Mutations in a nanobody directed at a sand fly acyl-CoA-binding protein homolog

A tryptophan, set in a helix among nonpolar and basic side chains, marks the site considered here on an acyl-CoA-binding protein homolog from sand flies (Phlebotominae). The binder is a 126-residue nanobody. All structures and outcomes are computed, from predicted models evaluated at the interface, and none is measured.

Target: MSLDEKFNEAAKTAREISDKVTKEEWMEVYALYKQATEGDNYRGRPSMGDIRGKALWQAWFNLIGMDQCEAKEKYITFVEQLCQVHRTNLN

Starting nanobody: QVQLVESGGGLVQAGGSLRLSCAASGNIGSFDSVGWYRQTPGSQRELVATIDYWFDDDAGNTNYVDSVKGRFTISGDNAKNTVYLQMSSLKPEDTAVYYCNLKYRNFEDDSIYNYWGQGTQVTVSS

Numbering is sequential along each chain and follows no antibody scheme. Each variant is made from the running best and compared with it. The starting design, which has no reliable pose on the target, is the first running best.

(1) Following Asp56→Glu/Phe107→Leu, predicted binding to the target is reduced. The mutations lengthen an acidic side chain in CDR2 and remove an aromatic ring from CDR3. Neither design docks convincingly, so no contacts can explain the difference.

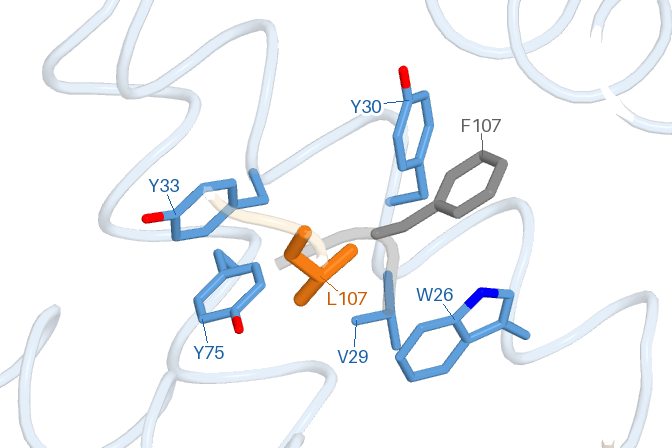
Phe107→Leu near target Trp26, Val29 and Tyr30, with the old binder laid onto the new pose, the old side chain in gray, the new in orange and target residues in blue. In every panel, a dashed line is a polar contact in that particular model; the text follows the consensus of the predictions, so the two can differ.

(2) Computed scoring places Asp32→Asn/Tyr104→Asp below the running best. CDR1 loses a negative charge, and CDR3 gains one at the expense of a ring. The pose remains uncertain.

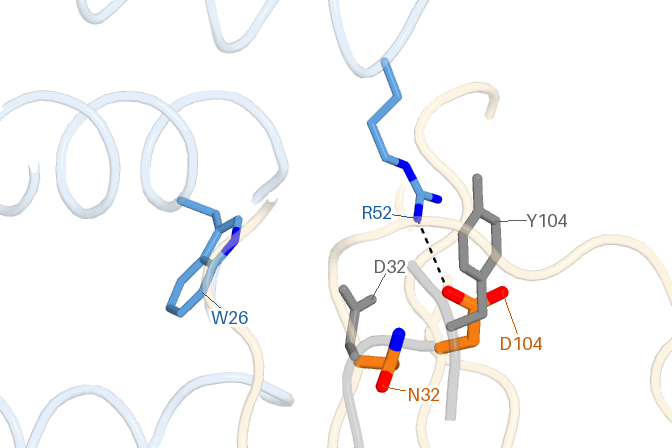
Asp32→Asn/Tyr104→Asp with target Trp26 and Arg52.

(3) Phe55→Arg/Tyr104→Trp, compared with the running best, is predicted to reduce affinity. A positive charge replaces a hydrophobic ring in CDR2 and a CDR3 ring grows, but no dependable interface appears.

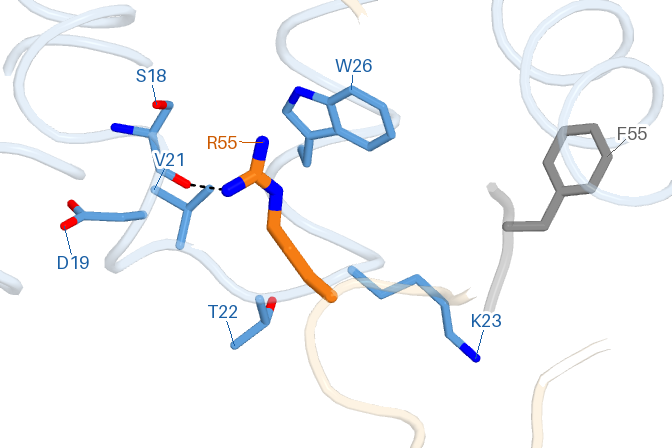
Phe55→Arg near target Ser18, Asp19, Lys23 and Trp26, with the old binder laid onto the new pose.

(4) With Asp52→Thr/Asp110→Leu, modelled binding goes down. Removing one carboxylate from CDR2 and another from CDR3 leaves the nanobody's placement unresolved.

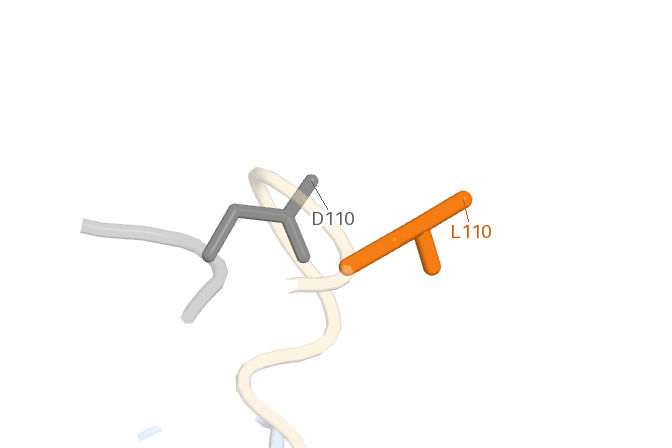
Asp110→Leu, with the old binder laid onto the new pose and no target residue close enough to draw.

(5) Relative to the running best, Phe55→Leu/Arg105→Gln is expected to bind worse. The pair removes a CDR2 ring and a CDR3 charge. Again there is no trustworthy pose to interpret, and the starting design stays in place.

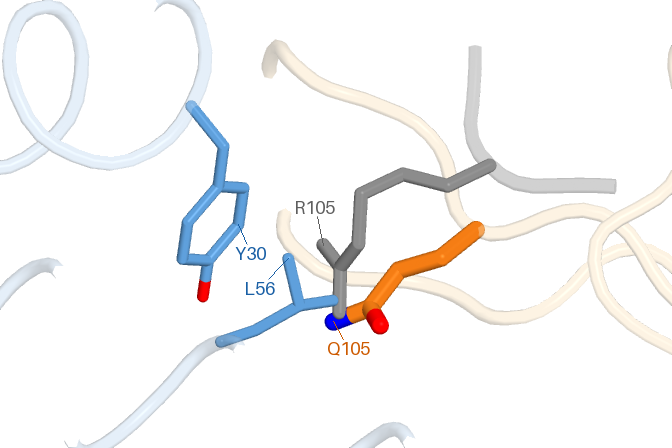
Arg105→Gln near target Tyr30 and Leu56, with the old binder laid onto the new pose.

(6) Following Trp54→Tyr/Ile112→His, predicted binding is greatly enhanced. A defined pose emerges. In CDR2, Tyr54 lies against target Arg15, Ser18 and Trp26 and hydrogen-bonds to Ser18, while in CDR3 His112 rests on target Asp19. The smaller ring may fit where tryptophan cannot, and histidine may suit an acidic neighbour better than isoleucine does, but neither mutation is isolated. Both are carried forward in the new running best.

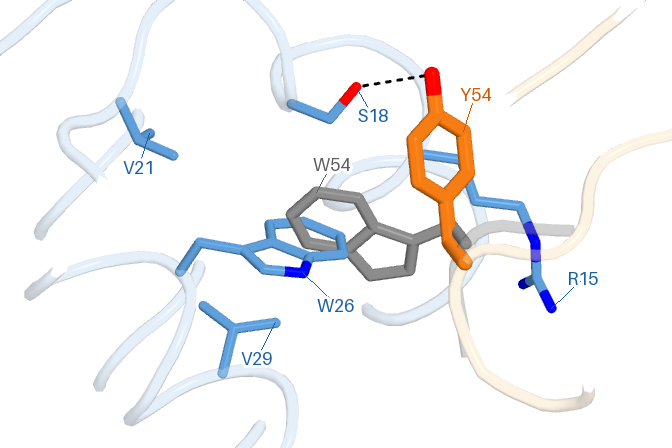
Trp54→Tyr with target Arg15, Ser18 and Trp26.

(7) Computed scoring places Tyr54→Phe/Phe55→Leu about level with the running best. Phe54 loses the hydrogen bond to target Ser18 but spreads onto Ala14, Val21 and Val29 and makes a backbone hydrogen bond to Trp26. Leu55 keeps target Arg15, Val29 and Tyr33, giving up the contacts Phe55 makes with Trp26, Tyr30 and Lys34.

Elsewhere, binder Ser30 gains a backbone hydrogen bond to target Arg52, binder Asp58 pairs with target Arg43, and binder Arg105 meets target Trp26. Binder Asp110 leaves target Lys23 and the like-charged Glu24. Gains and losses plausibly cancel, and the pair is not kept.

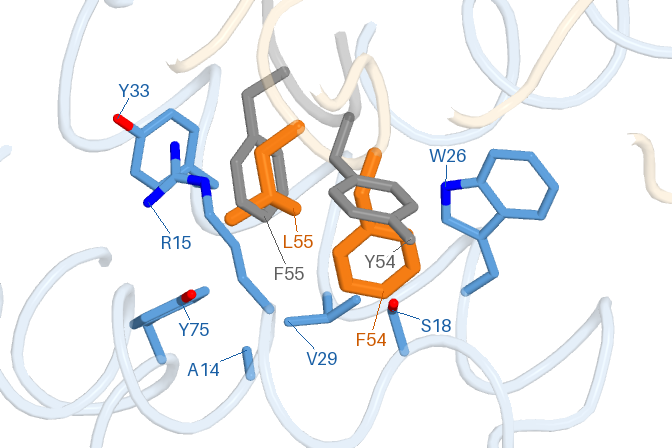
Tyr54→Phe/Phe55→Leu with target Arg15, Trp26, Val29 and Tyr33.

(8) Phe55→Tyr, compared with the running best, is predicted to reduce affinity. The ring still sits among target Arg15, Trp26, Val29, Tyr30 and Tyr33, keeps the backbone hydrogen bond to Lys34, and adds a hydrogen bond to Tyr75. The contacts alone do not explain the loss. One possibility is that fitting a hydroxyl into this largely hydrophobic pocket costs more than the new bond repays.

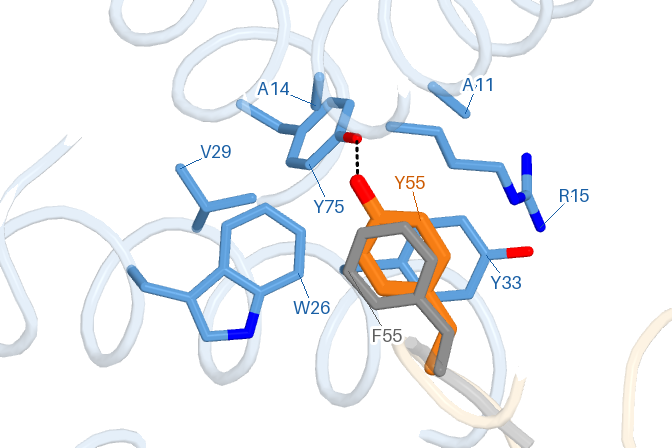
Phe55→Tyr with target Trp26, Val29, Tyr33 and Tyr75.

(9) With Asp52→Thr/Tyr54→Pro, modelled binding falls sharply, and the pose is no longer reliable. In the running best, binder Asp52 forms a salt bridge with target Arg15, and Tyr54 covers target Arg15, Ser18 and Trp26. Threonine cannot supply the charge, and proline offers less surface while constraining the CDR2 backbone. Either could be responsible.

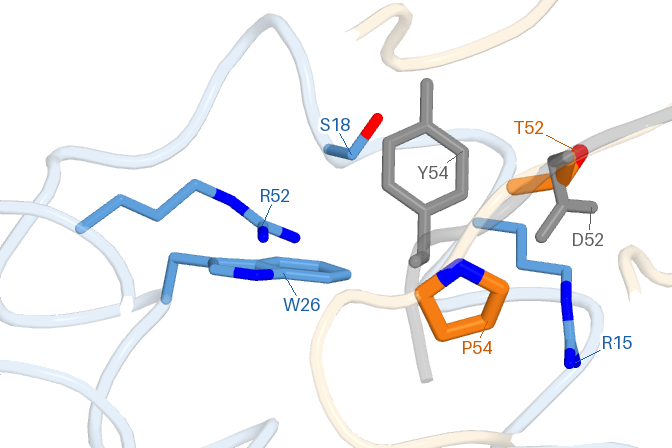
Asp52→Thr/Tyr54→Pro near target Arg15, Ser18 and Trp26, with the variant laid onto the earlier design's pose.

(10) Relative to the running best, Asp52→Glu/Phe107→Thr is expected to bind far worse. No credible pose remains. Binder Phe107 ordinarily fills a patch formed by target Lys23, Met27, Arg52, Ala55 and Leu56, with a backbone hydrogen bond to Lys23. A small polar threonine probably cannot cover it, though the longer glutamate may also misplace the charge that pairs with target Arg15.

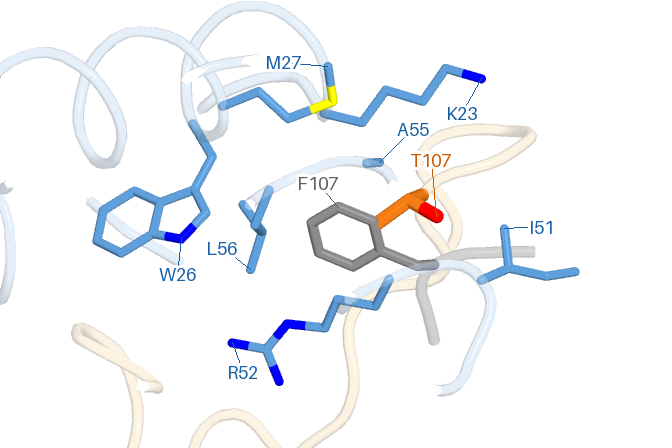
Phe107→Thr with target Lys23, Met27, Arg52, Ala55 and Leu56.

(11) Following Asp56→Glu/Ser111→Ile, predicted binding is enhanced. Binder Asp56 has no stable target contact, whereas Glu56 forms a salt bridge with target Arg15, presumably helped by its extra methylene. Binder position 111 makes no lasting contact with either side chain. The bridge is the visible explanation, but Ile111 could act indirectly, and Glu56 also appears in the weaker variant 1, with a different partner and no settled pose. Both mutations join the running best.

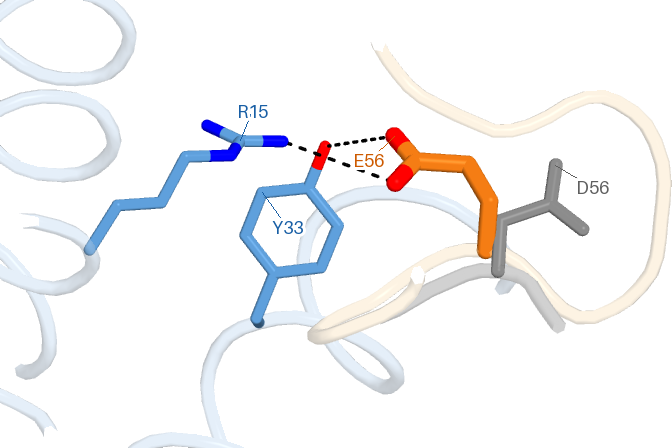
Asp56→Glu with target Arg15 and Tyr33.

(12) Computed scoring places Arg105→Tyr/Phe107→Ile far below the running best. The model loses its defined pose. Before mutation, binder Arg105 hydrogen-bonds to the backbone of target Ser18, Val21 and Thr22, lies along Thr22 and Lys23, and makes a backbone hydrogen bond to Arg52. Tyrosine may fit poorly there, or the branched Ile107 may fail to replace a flat ring against target Met27 and Leu56.

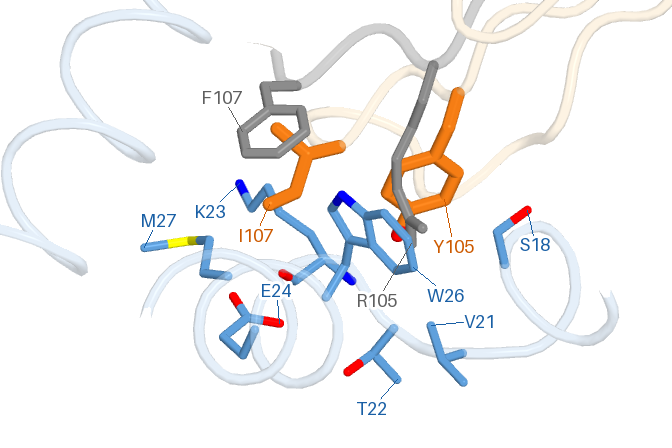
Arg105→Tyr/Phe107→Ile near target Val21, Thr22, Lys23 and Met27, with the variant laid onto the earlier design's pose.

(13) Tyr54→Leu, compared with the running best, is predicted to enhance affinity. Leucine retains the packing on target Arg15, Ser18 and Trp26 without the hydrogen bond to Ser18, and binder Asp110 loses its hydrogen bond to the backbone of target Lys23. This single mutation shows that the model needs neither a ring nor a hydroxyl here. A compact nonpolar side chain may simply fit more easily. Leu54 is carried forward.

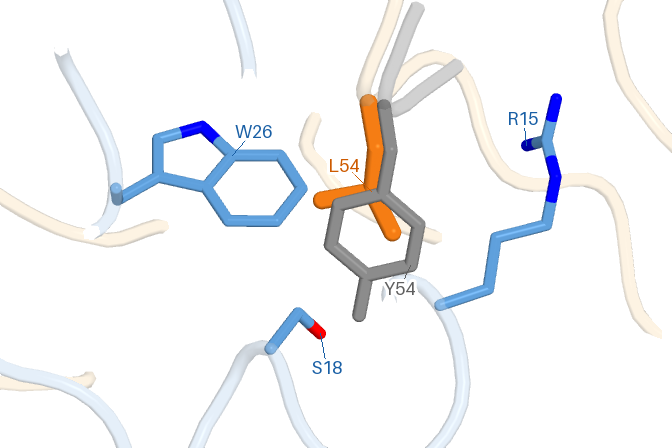
Tyr54→Leu with target Arg15, Ser18 and Trp26.

(14) With Ser30→Phe/Leu54→Trp, modelled binding drops steeply, and docking becomes uncertain. Binder Ser30, in CDR1, only grazes target Arg52, while Leu54 is lodged against target Arg15, Ser18 and Trp26. Both replacements add bulk. Crowding at 54 would agree with the tryptophan-bearing start having no firm pose, but Phe30 may contribute too.

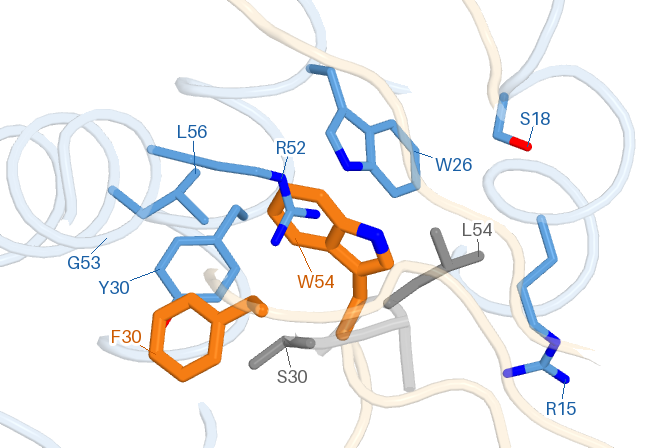
Ser30→Phe/Leu54→Trp with target Arg15, Ser18, Trp26 and Arg52.

(15) Relative to the running best, Phe55→Ser/Arg105→Glu is expected to bind much more weakly. The nanobody has no dependable placement. Serine would leave the aromatic pocket of target Trp26, Tyr30 and Tyr33 largely empty. Glutamate reverses the charge at 105 and cannot donate arginine's hydrogen bond to the backbone of target Val21. The two effects cannot be separated.

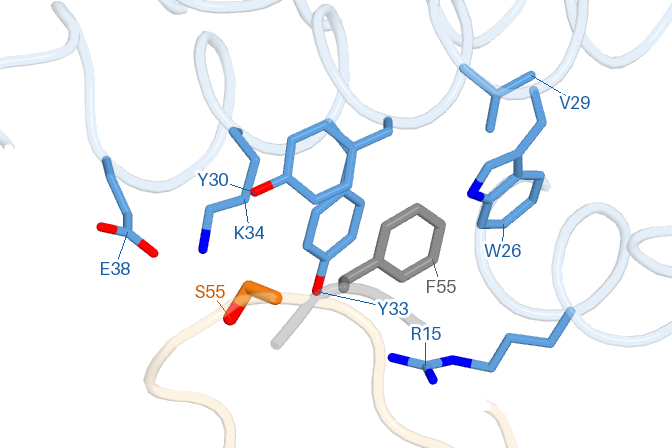
Phe55→Ser near target Trp26, Val29, Tyr30 and Tyr33, with the variant laid onto the earlier design's pose.

(16) Following Leu54→Phe/Phe107→Trp, predicted binding is greatly reduced. Neither the CDR2 packing on target Trp26 nor the CDR3 packing on target Met27 and Leu56 can be placed with confidence. Phe54 is accommodated in variant 7, so an oversized Trp107 is the likelier cause, although the backgrounds differ.

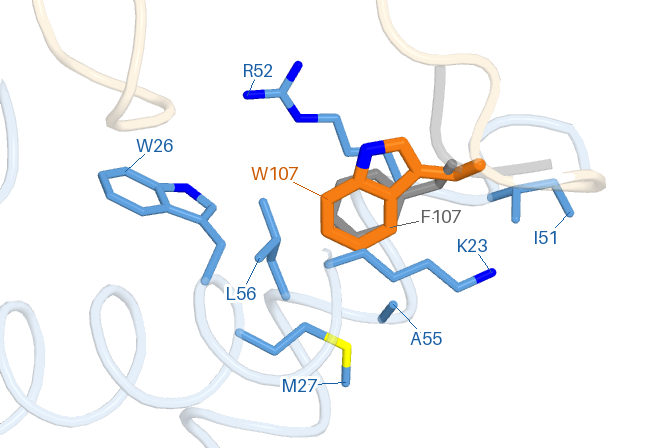
Phe107→Trp with target Lys23, Met27, Arg52, Ala55 and Leu56.

(17) Computed scoring places Leu54→Trp/Phe55→Tyr far below the running best. The pose again becomes unreliable. Two adjacent binder residues that share target Arg15 and Trp26 are enlarged together. Tyr55 alone is unfavorable but keeps its pose in variant 8, which suggests that Trp54 adds further crowding.

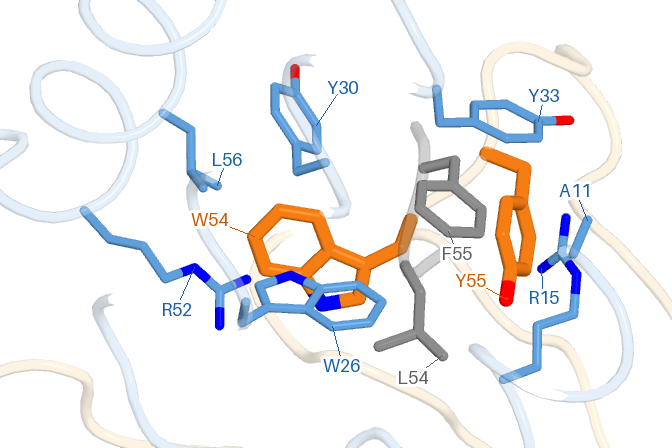
Leu54→Trp/Phe55→Tyr near target Arg15, Trp26, Tyr30 and Tyr33, with the variant laid onto the earlier design's pose.

(18) Arg105→Leu, compared with the running best, is predicted to leave affinity about the same. Leucine keeps the packing on target Lys23 and the backbone hydrogen bond to Arg52, but loses the contacts with Val21 and Thr22. Binder Asp110 now meets target Thr22 and hydrogen-bonds to the Lys23 backbone, and binder His112 hydrogen-bonds to the backbone of target Asp19. These shifts may compensate, so losing arginine's charge seems insufficient to explain variants 12 and 15. The mutation is not kept.

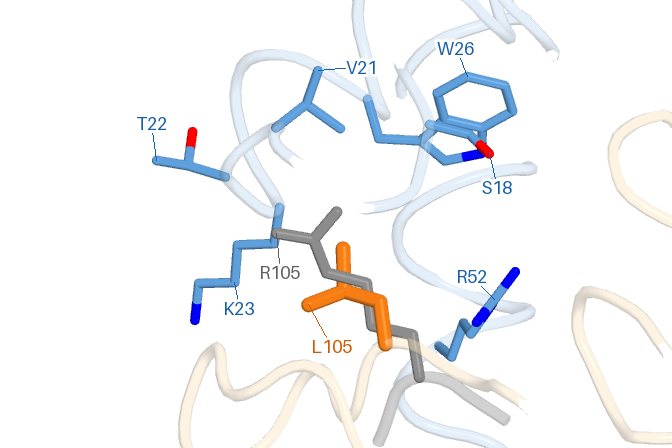
Arg105→Leu with target Val21, Thr22, Lys23 and Arg52.

The best design overall is variant 13, which differs from the start by Trp54→Leu/Asp56→Glu/Ser111→Ile/Ile112→His. It is predicted to bind far better than the start, through an interface modelled with moderate confidence.

Final nanobody: QVQLVESGGGLVQAGGSLRLSCAASGNIGSFDSVGWYRQTPGSQRELVATIDYLFEDDAGNTNYVDSVKGRFTISGDNAKNTVYLQMSSLKPEDTAVYYCNLKYRNFEDDIHYNYWGQGTQVTVSS

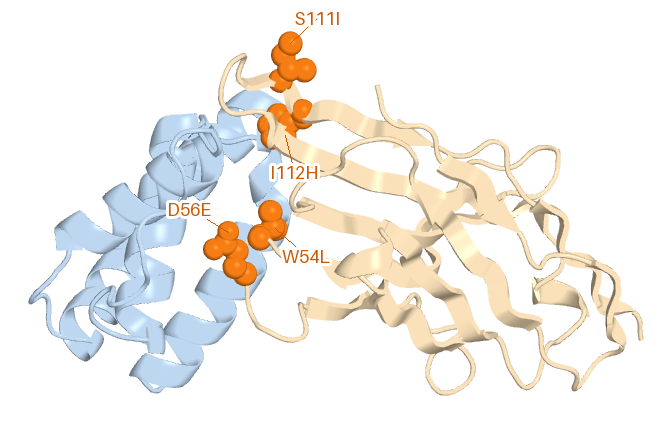
The final complex, with the target in pale blue, the binder in pale orange and side chains that differ from the start as orange spheres.

The predictions favor two hydrophobic anchors on this target. In CDR2, Leu54 meets target Arg15, Ser18 and Trp26, and Phe55 fills the pocket of Trp26, Val29, Tyr30 and Tyr33. Leucine is preferred to tyrosine at 54, and phenylalanine to tyrosine at 55. In CDR3, Phe107 covers target Lys23, Met27, Arg52, Ala55 and Leu56. Every replacement of it fares worse, though always alongside a second mutation.

Around these anchors, the models favor acidic side chains facing the target's arginines: binder Asp52 and Asp57 pair with Arg15, and binder Asp32 with Arg52. Binder Glu56, bridged to target Arg15 when introduced, packs on and hydrogen-bonds to target Tyr30 in the final model, so its exact role is uncertain. Binder His112 rests on target Asp19, and position 105 accepts arginine or leucine against target Lys23.

The clearest change to avoid is a hydroxyl on the ring at 55, despite the hydrogen bond it adds. On the weaker evidence of paired mutations, the predictions also disfavor tryptophan or proline at 54, serine at 55, tyrosine or glutamate at 105, and replacing binder Asp52 or Phe107.